Student: The site on this Streptomyces DUF3618 domain-containing protein is mostly helical, with leucines and alanines lying among glutamines and charged side chains. How can a nanobody cover the greasy patches while satisfying their polar neighbours?

The target sequence is: MTRKKFKDMQTPEQQHAAQQAHQLREAARSAEAEVQRLTAARRVVREGKAVPDFGPHSDRDRARVDQLQAGARDLRAAADKAERQKPKPKRRWF

The starting nanobody is: QVQLQESGGGLVQPGSSLRLSCAASGFPFFDYNMHWVRQAPGKGPEWVSIIIGKSDFKNYATSVKGRFSISRDNPSKTLYLQMNSLRPEDSAVYYCARFDASGSSSSDNDLDFAYRGQGTQVTVSS

Backbone model:
């Protein structure tokens, strides 16, 4: 049973890296959610039928989508790099 | 040449407010997403906030949500962090940072905050 405990424990450096990656990915997801809102299909009527009309629906919204996508990519890249830090394992007694 | 210079730090009591500034030069400031990060003694860097491009879309670390506010003034190339209800655990050197949005990830050499200033010290002590 004792070997299982080291798998479940993290050093402070590992905890910091995991928290940083989590927060960066949450920030990226927030930006991506805004992209989805700006690009979501809306219903328009063409020839008496409701059909989807995919966004972005204005030049301002298009510019915002581009900036949000760039920010999300950077945040996800930063999260991946934070996780690639080699953790210093605790001394093993086993 | 990219330059970032932070200012506005100081020694304050818990519950106080401070406003940090970051003067940017040498790049088209308004085309870049900007960040605040901080580092306390003996700890790794901690991401604090992002402001995304010209849209003022913003996000924050959980530990500072509701207390800190990021903003930017693109004509003056200045980034701000308003810090309210400061706590001792907010004590750190604060850096503004530009992520390398141009794809420098091809190098894998450095951590993702490709450019930062020399920082400004914030100390919250009773």
């Amino acid at each position: 049973m004792t070997r299982k405990k080291f798998k479940d424990m993290q050093t402070p450096e590992q905890q910091h890296a995991a928290q940083q990656a989590h927060q960066l990915r949450e920030a990226a997801r927030s930006a991506e959610a805004e992209v989805q809102r700006l690009t979501a299909a809306r219903r328009v009527v063409r020839e008496g039928k409701a059909v989807p009309d995919f966004g972005p629906h204005s030049d301002r919204d298009r510019a915002r989508v581009d900036q949000l996508q760039a920010g999300a990519r950077d945040l996800r890249a930063a999260a991946d790099k934070a996780e690639r830090q080699k953790p210093k394992p605790k001394r093993r007694w086993f | 040449q990219v330059q970032l210079q932070e200012s506005g730090g100081g020694l304050v009591q818990p519950g106080s407010s401070l406003r940090l500034s970051c003067a940017a030069s040498g790049f088209p400031f308004f085309d870049y997403n900007m960040h605040w990060v901080r580092q306390a003694p003996g700890k790794g860097p901690e991401w604090v906030s992002i402001i995304i491009g010209k849209s003022d879309f913003k996000n924050y670390a959980t530990s500072v949500k509701g207390r800190f506010s990021i903003s930017r003034d693109n004509p003056s190339k200045t980034l701000y962090l308003q810090m309210n209800s400061l706590r001792p655990e907010d004590s750190a050197v604060y850096y503004c940072a530009r992520f390398d949005a141009s794809g420098s990830s091809s190098s894998d050499n450095d951590l993702d905050f490709a450019y930062r200033g020399q920082g400004t010290q914030v100390t919250v002590s009773s």

Tutor: Comparing variants helps, though every structure and binding effect here comes from computation rather than measurement. Numbering is sequential along each chain, not by an antibody scheme, and all changes are in the binder. The starting nanobody is the initial running best.

Student: What does S55M do, in CDR2?

Tutor: It is predicted to be neutral. Neither serine nor methionine keeps steady contact with the target, so the greasier side chain seems to have nothing to engage. The running best stays.

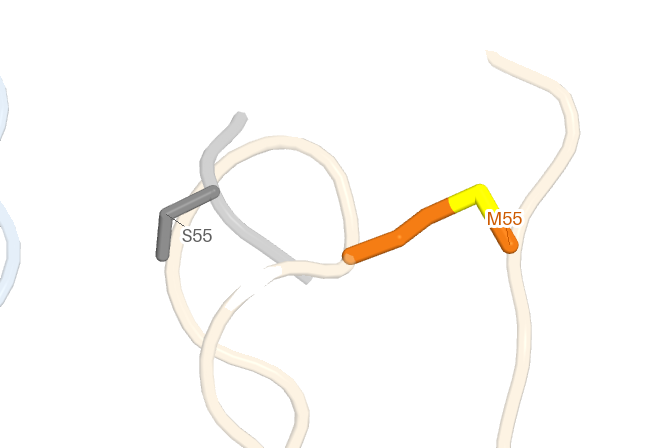
S55M has no target residue near enough to draw; close-ups show old side chains in gray, new ones in orange and target residues in blue. Each close-up shows one of several predicted models, with close polar atoms joined by dashes; the text goes by what most predictions agree on, which may be fewer bonds.

Student: And I50V/I52A, in the same loop?

Tutor: The modelled interaction gets much weaker. Binder Ile50 rests on target Leu75, and binder Ile52 on target Gln67 and Leu68. Shortening both probably removes useful packing, but the variant cannot be placed reliably.

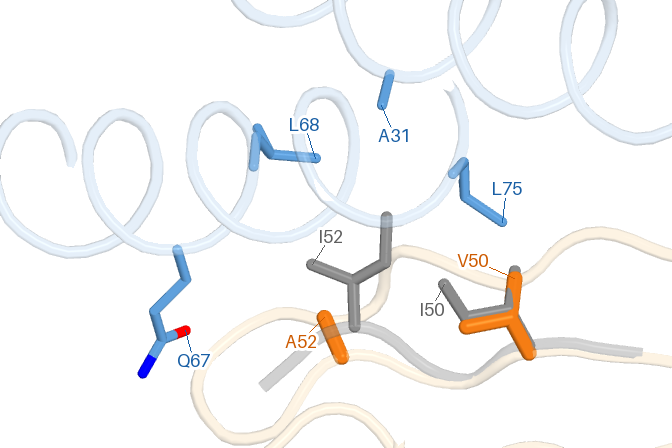
I50V/I52A is laid onto the earlier pose, beside target Ala31, Gln67, Leu68 and Leu75.

Student: What about I52N/A101H?

Tutor: The pair is predicted to be strongly deleterious, and its binding arrangement is uncertain. Polar asparagine replaces the isoleucine against target Leu68, while bulky histidine replaces a CDR3 alanine that grazes target Asp74. Either could be responsible.

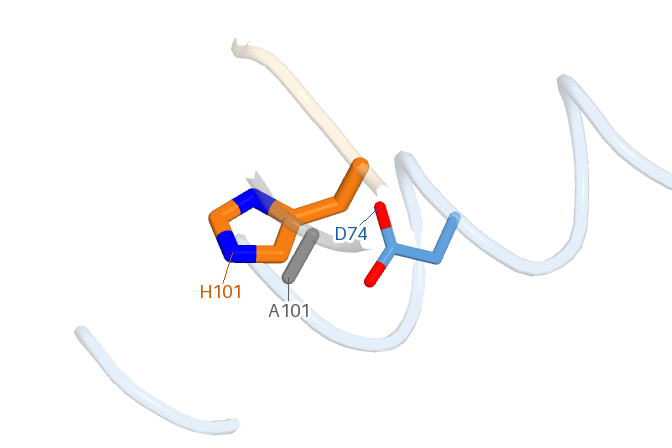
A101H is overlaid on the earlier pose, near target Asp74.

Student: How does K54I/F57I fare?

Tutor: The modelled interface deteriorates sharply. In CDR2, Lys54 makes a backbone hydrogen bond to target Gln67, and the Phe57 ring spreads over target Ser30, Ala31, Glu34 and Leu68. No dependable pose emerges afterwards, and this design cannot separate the changes.

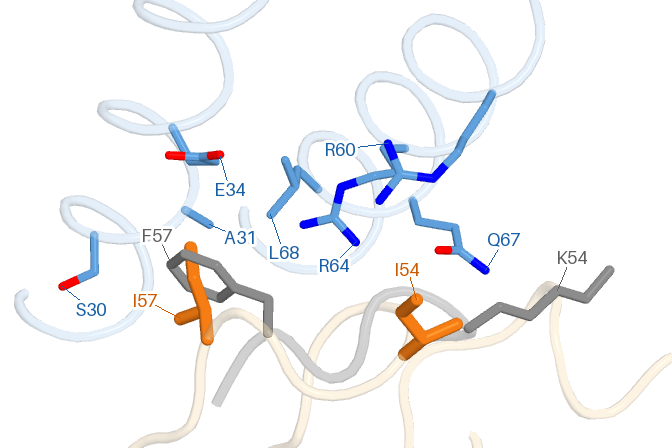
K54I/F57I is shown with target residues including Ser30, Ala31, Gln67 and Leu68.

Student: What happens with D112V, in CDR3?

Tutor: The modelled interaction gets weaker. Binder Asp112 has no steady target partner, and valine only brushes target Ala78. These contacts do not explain the loss.

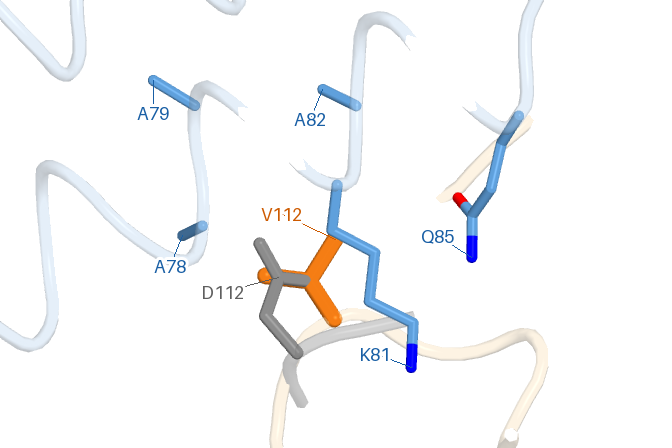
D112V appears with target Ala78, Lys81 and their neighbours.

Student: And I52A/F57M?

Tutor: This is predicted to be highly deleterious, with no trustworthy pose. Both original side chains lean on target Leu68, and a methyl group plus a flexible methionine may cover that area poorly.

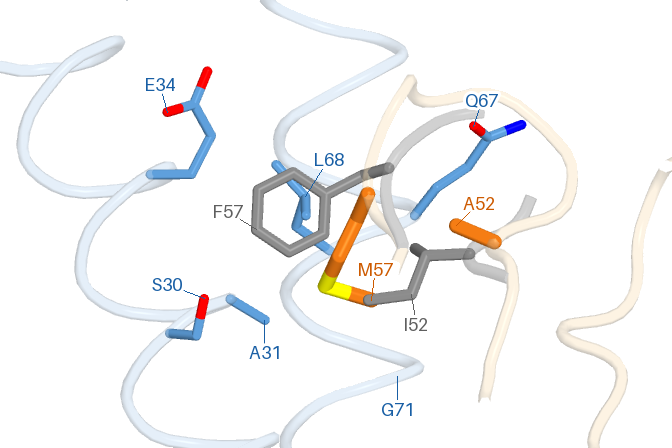
I52A/F57M is laid onto the earlier pose, with target residues including Ala31, Gln67 and Leu68.

Student: What of I52V/F57L at those positions?

Tutor: Again the modelled interaction gets far weaker, and the binder's placement is unresolved. Both replacements are hydrophobic, which suggests that the surface around target Leu68 needs a particular size or shape as well.

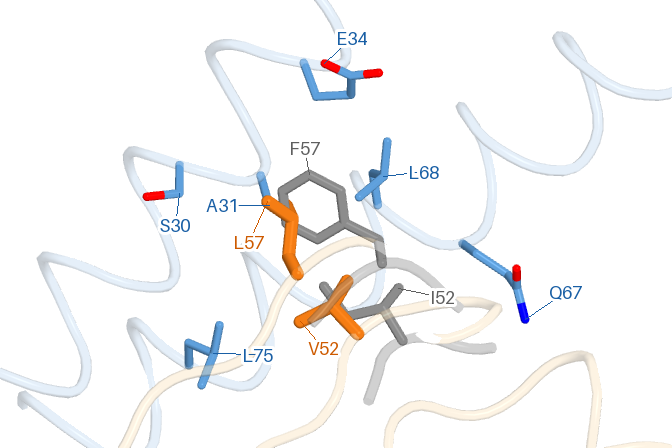
I52V/F57L is drawn with target residues including Ala31, Gln67 and Leu68.

Student: What does I50R do?

Tutor: The modelled interface deteriorates greatly. The isoleucine against target Leu75 becomes long and charged, and no reliable pose results. Burying a charge beside leucine is probably costly. The starting nanobody remains the running best.

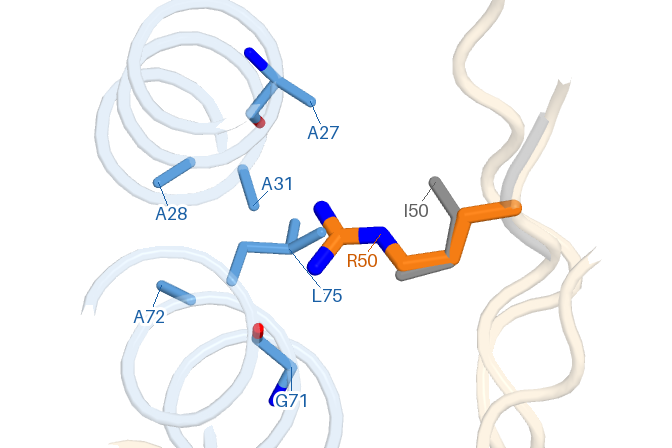
I50R is overlaid on the earlier pose, among target residues including Ala27, Ala31 and Leu75.

Student: How about S55E/D112Y?

Tutor: The modelled interaction gets much stronger. The pose shifts, and binder Tyr112 hydrogen-bonds to target Gln20, whereas aspartate has no steady contact. Binder position 55 still lacks a partner. That points toward tyrosine, but neither change is isolated. Both carry forward in the new running best.

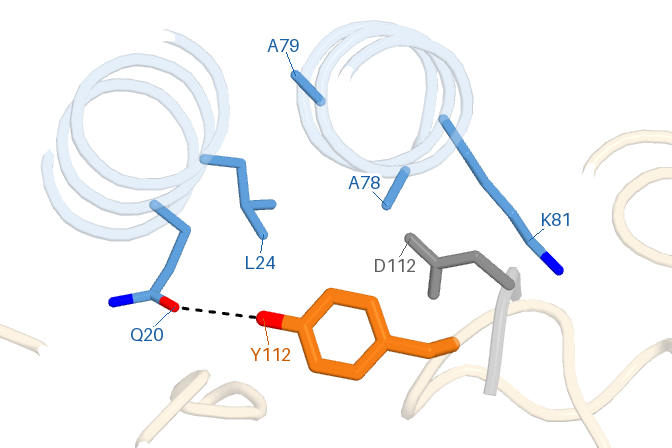
D112Y is shown with target Gln20, Leu24, Ala78, Ala79 and Lys81.

Student: On that background, what does F57I do alone?

Tutor: It is predicted to be strongly deleterious. Phenylalanine covers target Ser30, Ala31, Glu34 and Leu68, while the isoleucine design has no convincing placement. A branched side chain plausibly cannot span the same surface as the flat ring.

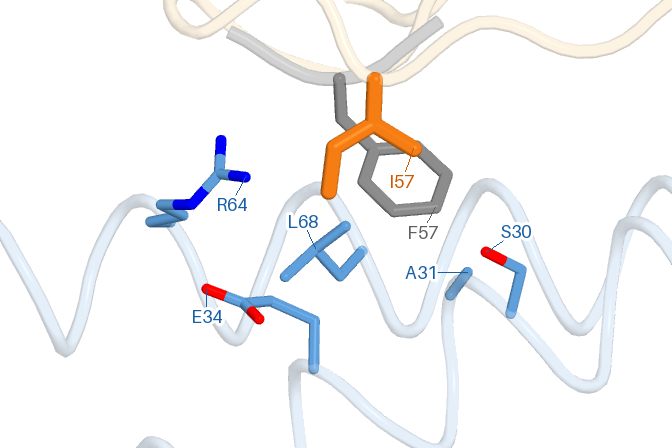
F57I appears with target Ser30, Ala31, Glu34, Arg64 and Leu68.

Student: And S107T, in CDR3?

Tutor: The modelled interface deteriorates. Neither side chain holds on to the target, but binder Phe113 loses its packing against target Ala78, so the effect may travel through the loop's shape.

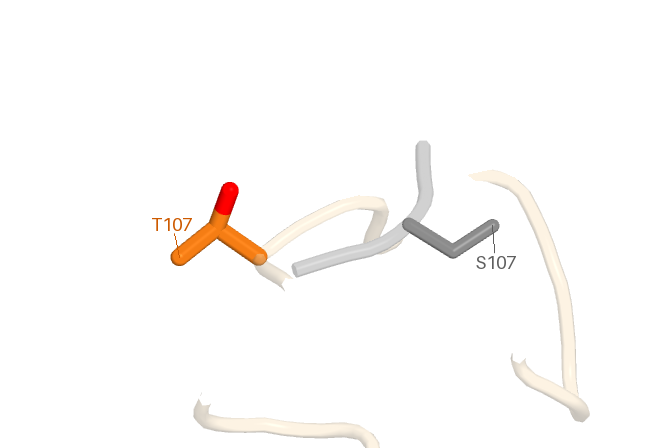
S107T is shown with no target residue close enough to draw.

Student: What about A101P?

Tutor: The modelled interaction gets weaker. In the running best, binder Ala101 makes a backbone hydrogen bond to target Asp74. Proline, which lacks an amide hydrogen and restricts the backbone, only skims that residue. Binder His35 also leaves target Leu75, although binder Tyr112 gains packing on target Ala78.

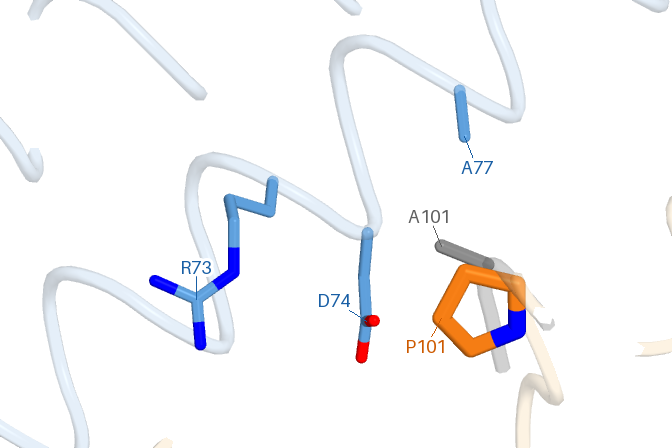
A101P is drawn beside target Arg73, Asp74 and Ala77.

Student: How does N109H/Y112A compare?

Tutor: It is predicted to be deleterious. Binder position 109 trades a glancing contact with target Gln85 for one with target Lys81. Binder Ala112 also grazes that lysine, and tyrosine's bond to target Gln20 is gone. Binder Leu111 replaces binder Phe99 and Phe113 against target Ala78, and binder Gly44 loses its backbone bond to target His16. The blame cannot be assigned to either change.

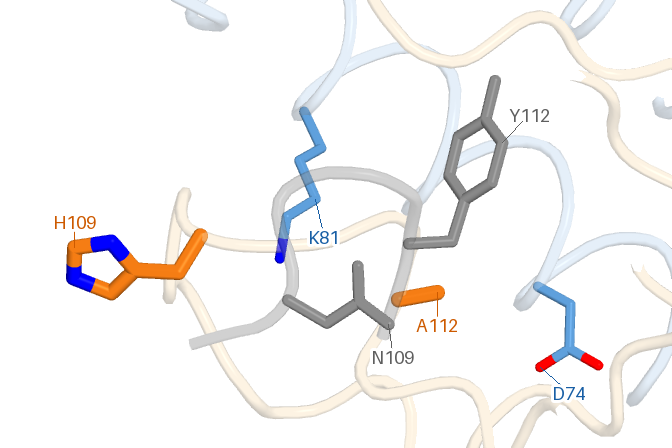
N109H/Y112A appears with target Asp74 and Lys81.

Student: What does G53Q do, in CDR2?

Tutor: The modelled interface deteriorates sharply. Glycine hardly reaches target Gln67, whereas glutamine lies against it and target Arg64, and binder Tyr112 gains contact with target Ala78. The added contacts do not explain the result; perhaps the loop needs glycine's backbone freedom.

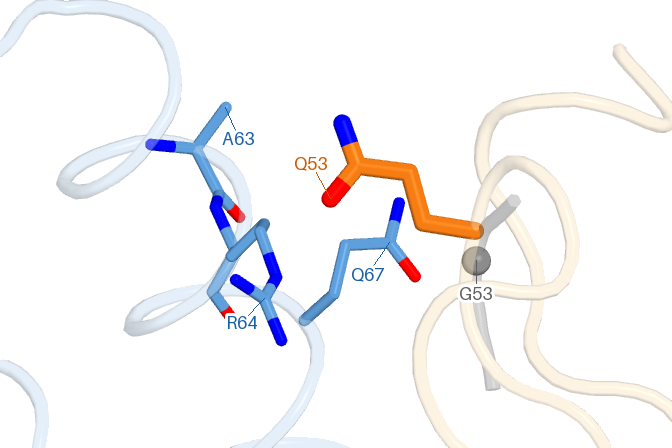
G53Q is shown beside target Ala63, Arg64 and Gln67.

Student: And D100I/S104Y, in CDR3?

Tutor: The modelled interaction gets much weaker. Binder Asp100 only brushes target Asp74, and isoleucine makes no lasting contact, nor does either residue at binder position 104. Binder Phe113 comes away from target Ala78, hinting at a disturbed loop, but the size of the loss is unexplained.

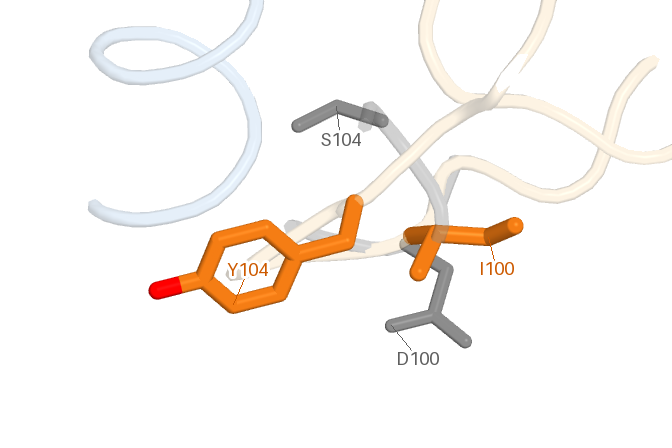
D100I/S104Y has no target residue near enough to be drawn.

Student: What happens with D56R?

Tutor: It is predicted to be highly deleterious. Asp56, in CDR2, forms a salt bridge with target Arg64. The new arginine still lies against that residue, but now positive faces positive, so repulsion probably replaces attraction. Binder Phe113 also loses target Ala78.

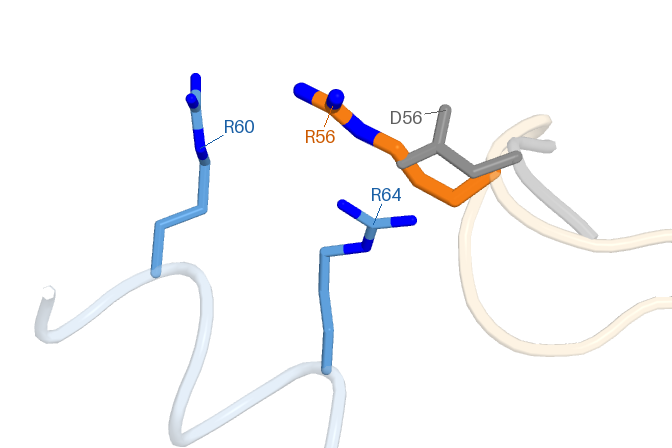
D56R appears with target Arg60 and Arg64.

Student: What about Y112G?

Tutor: The modelled interface improves. Glycine gives up tyrosine's bond to target Gln20 and only grazes target Lys81, but the pose shifts. Binder Asp108 gains packing and a salt bridge with that lysine, and the backbone bond of binder Pro45 moves from target His16 to target Gln20. Binder Gly44 and Glu46 lose their respective contacts with those two residues. Glycine's flexibility may permit this resettling. The design becomes the running best.

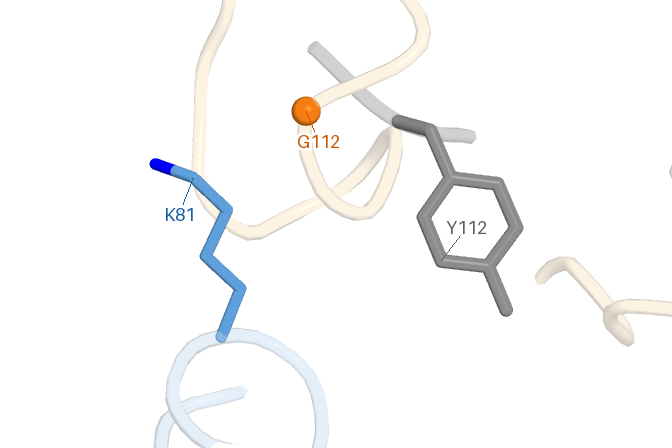
Y112G is shown near target Lys81.

Student: And D110E, nearby?

Tutor: It is predicted to be neutral. Aspartate rests on target Trp93, while glutamate just reaches target Gln85. Binder Asp108 loses packing on target Lys81 and Arg84, as does binder Leu111 on target Gln85. The contacts do not explain why this is tolerated, and the running best stays.

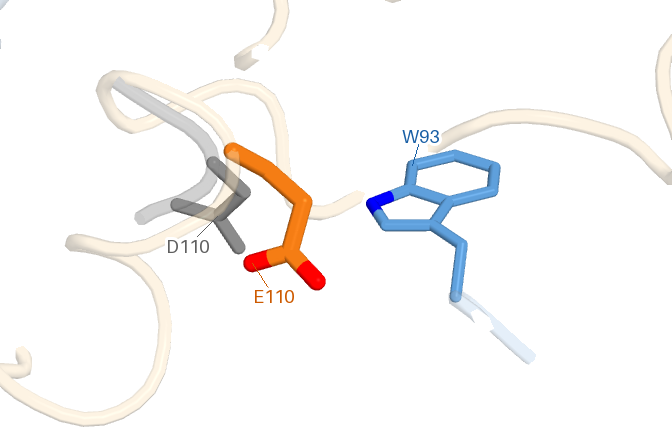
D110E is drawn with target Trp93.

Student: How does F30W/F57E fare?

Tutor: The modelled interaction gets weaker. Phe30, in CDR1, makes a backbone hydrogen bond to target Gln67, which tryptophan merely skims. Binder Glu57 keeps contact with target Leu68 but leaves target Ser30 and Ala31, and sits against the like charge of target Glu34. Binder His35, Gly53 and Lys54 also lose contacts with target Leu75, Gln67 and Arg64, respectively. Either change may contribute, and it is unclear why the loss is milder than with isoleucine at 57.

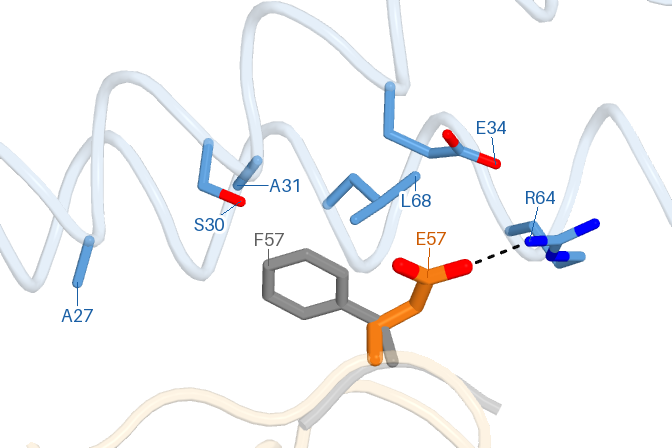
F57E appears with target residues including Ser30, Ala31, Glu34 and Leu68.

Student: Which design is best overall?

Tutor: The one carrying S55E/D112G relative to the start. Its predicted interaction is much stronger than the starting nanobody's, and its interface is modelled with confidence.

Its sequence is: QVQLQESGGGLVQPGSSLRLSCAASGFPFFDYNMHWVRQAPGKGPEWVSIIIGKEDFKNYATSVKGRFSISRDNPSKTLYLQMNSLRPEDSAVYYCARFDASGSSSSDNDLGFAYRGQGTQVTVSS

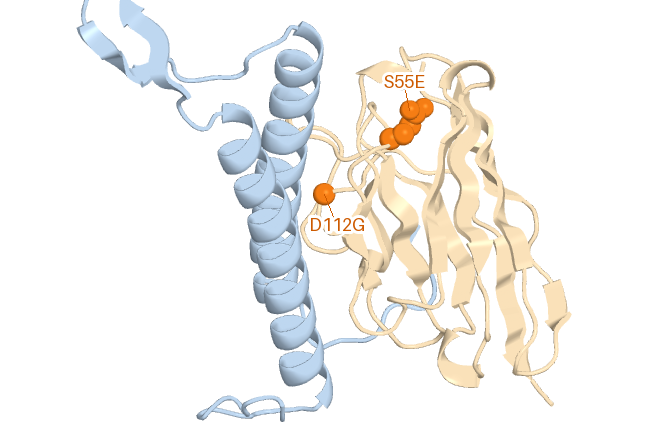
The whole complex shows the target in pale blue and the binder in pale orange, with orange spheres marking side chains that differ from the start.

Student: So what does this target want from a binder?

Tutor: The predictions favor a closely fitted hydrophobic CDR2: Ile50 against target Leu75, Ile52 against target Gln67 and Leu68, and aromatic Phe57 across target Ser30, Ala31 and Leu68. Single changes support binder positions 50 and 57, while the case for 52 rests on paired changes. Beside that patch, they favor glycine at binder position 53 and an acidic side chain at 56, facing target Arg64.

In CDR3, the favored model sets Phe99 and Phe113 on target Ala78, and binder Asp108 against target Lys81 and Arg84. Glycine does best at binder position 112, though the variants there follow no simple size rule. Framework contacts, including binder Trp47 on target Leu24, Ala27 and Leu75, extend the modelled interface but are untested.

The predictions argue against trimming the CDR2 hydrophobes, putting arginine at binder position 50 or 56, or placing proline at 101. They also urge care with CDR3 residues that have no target partner, since changing them can cost contacts elsewhere.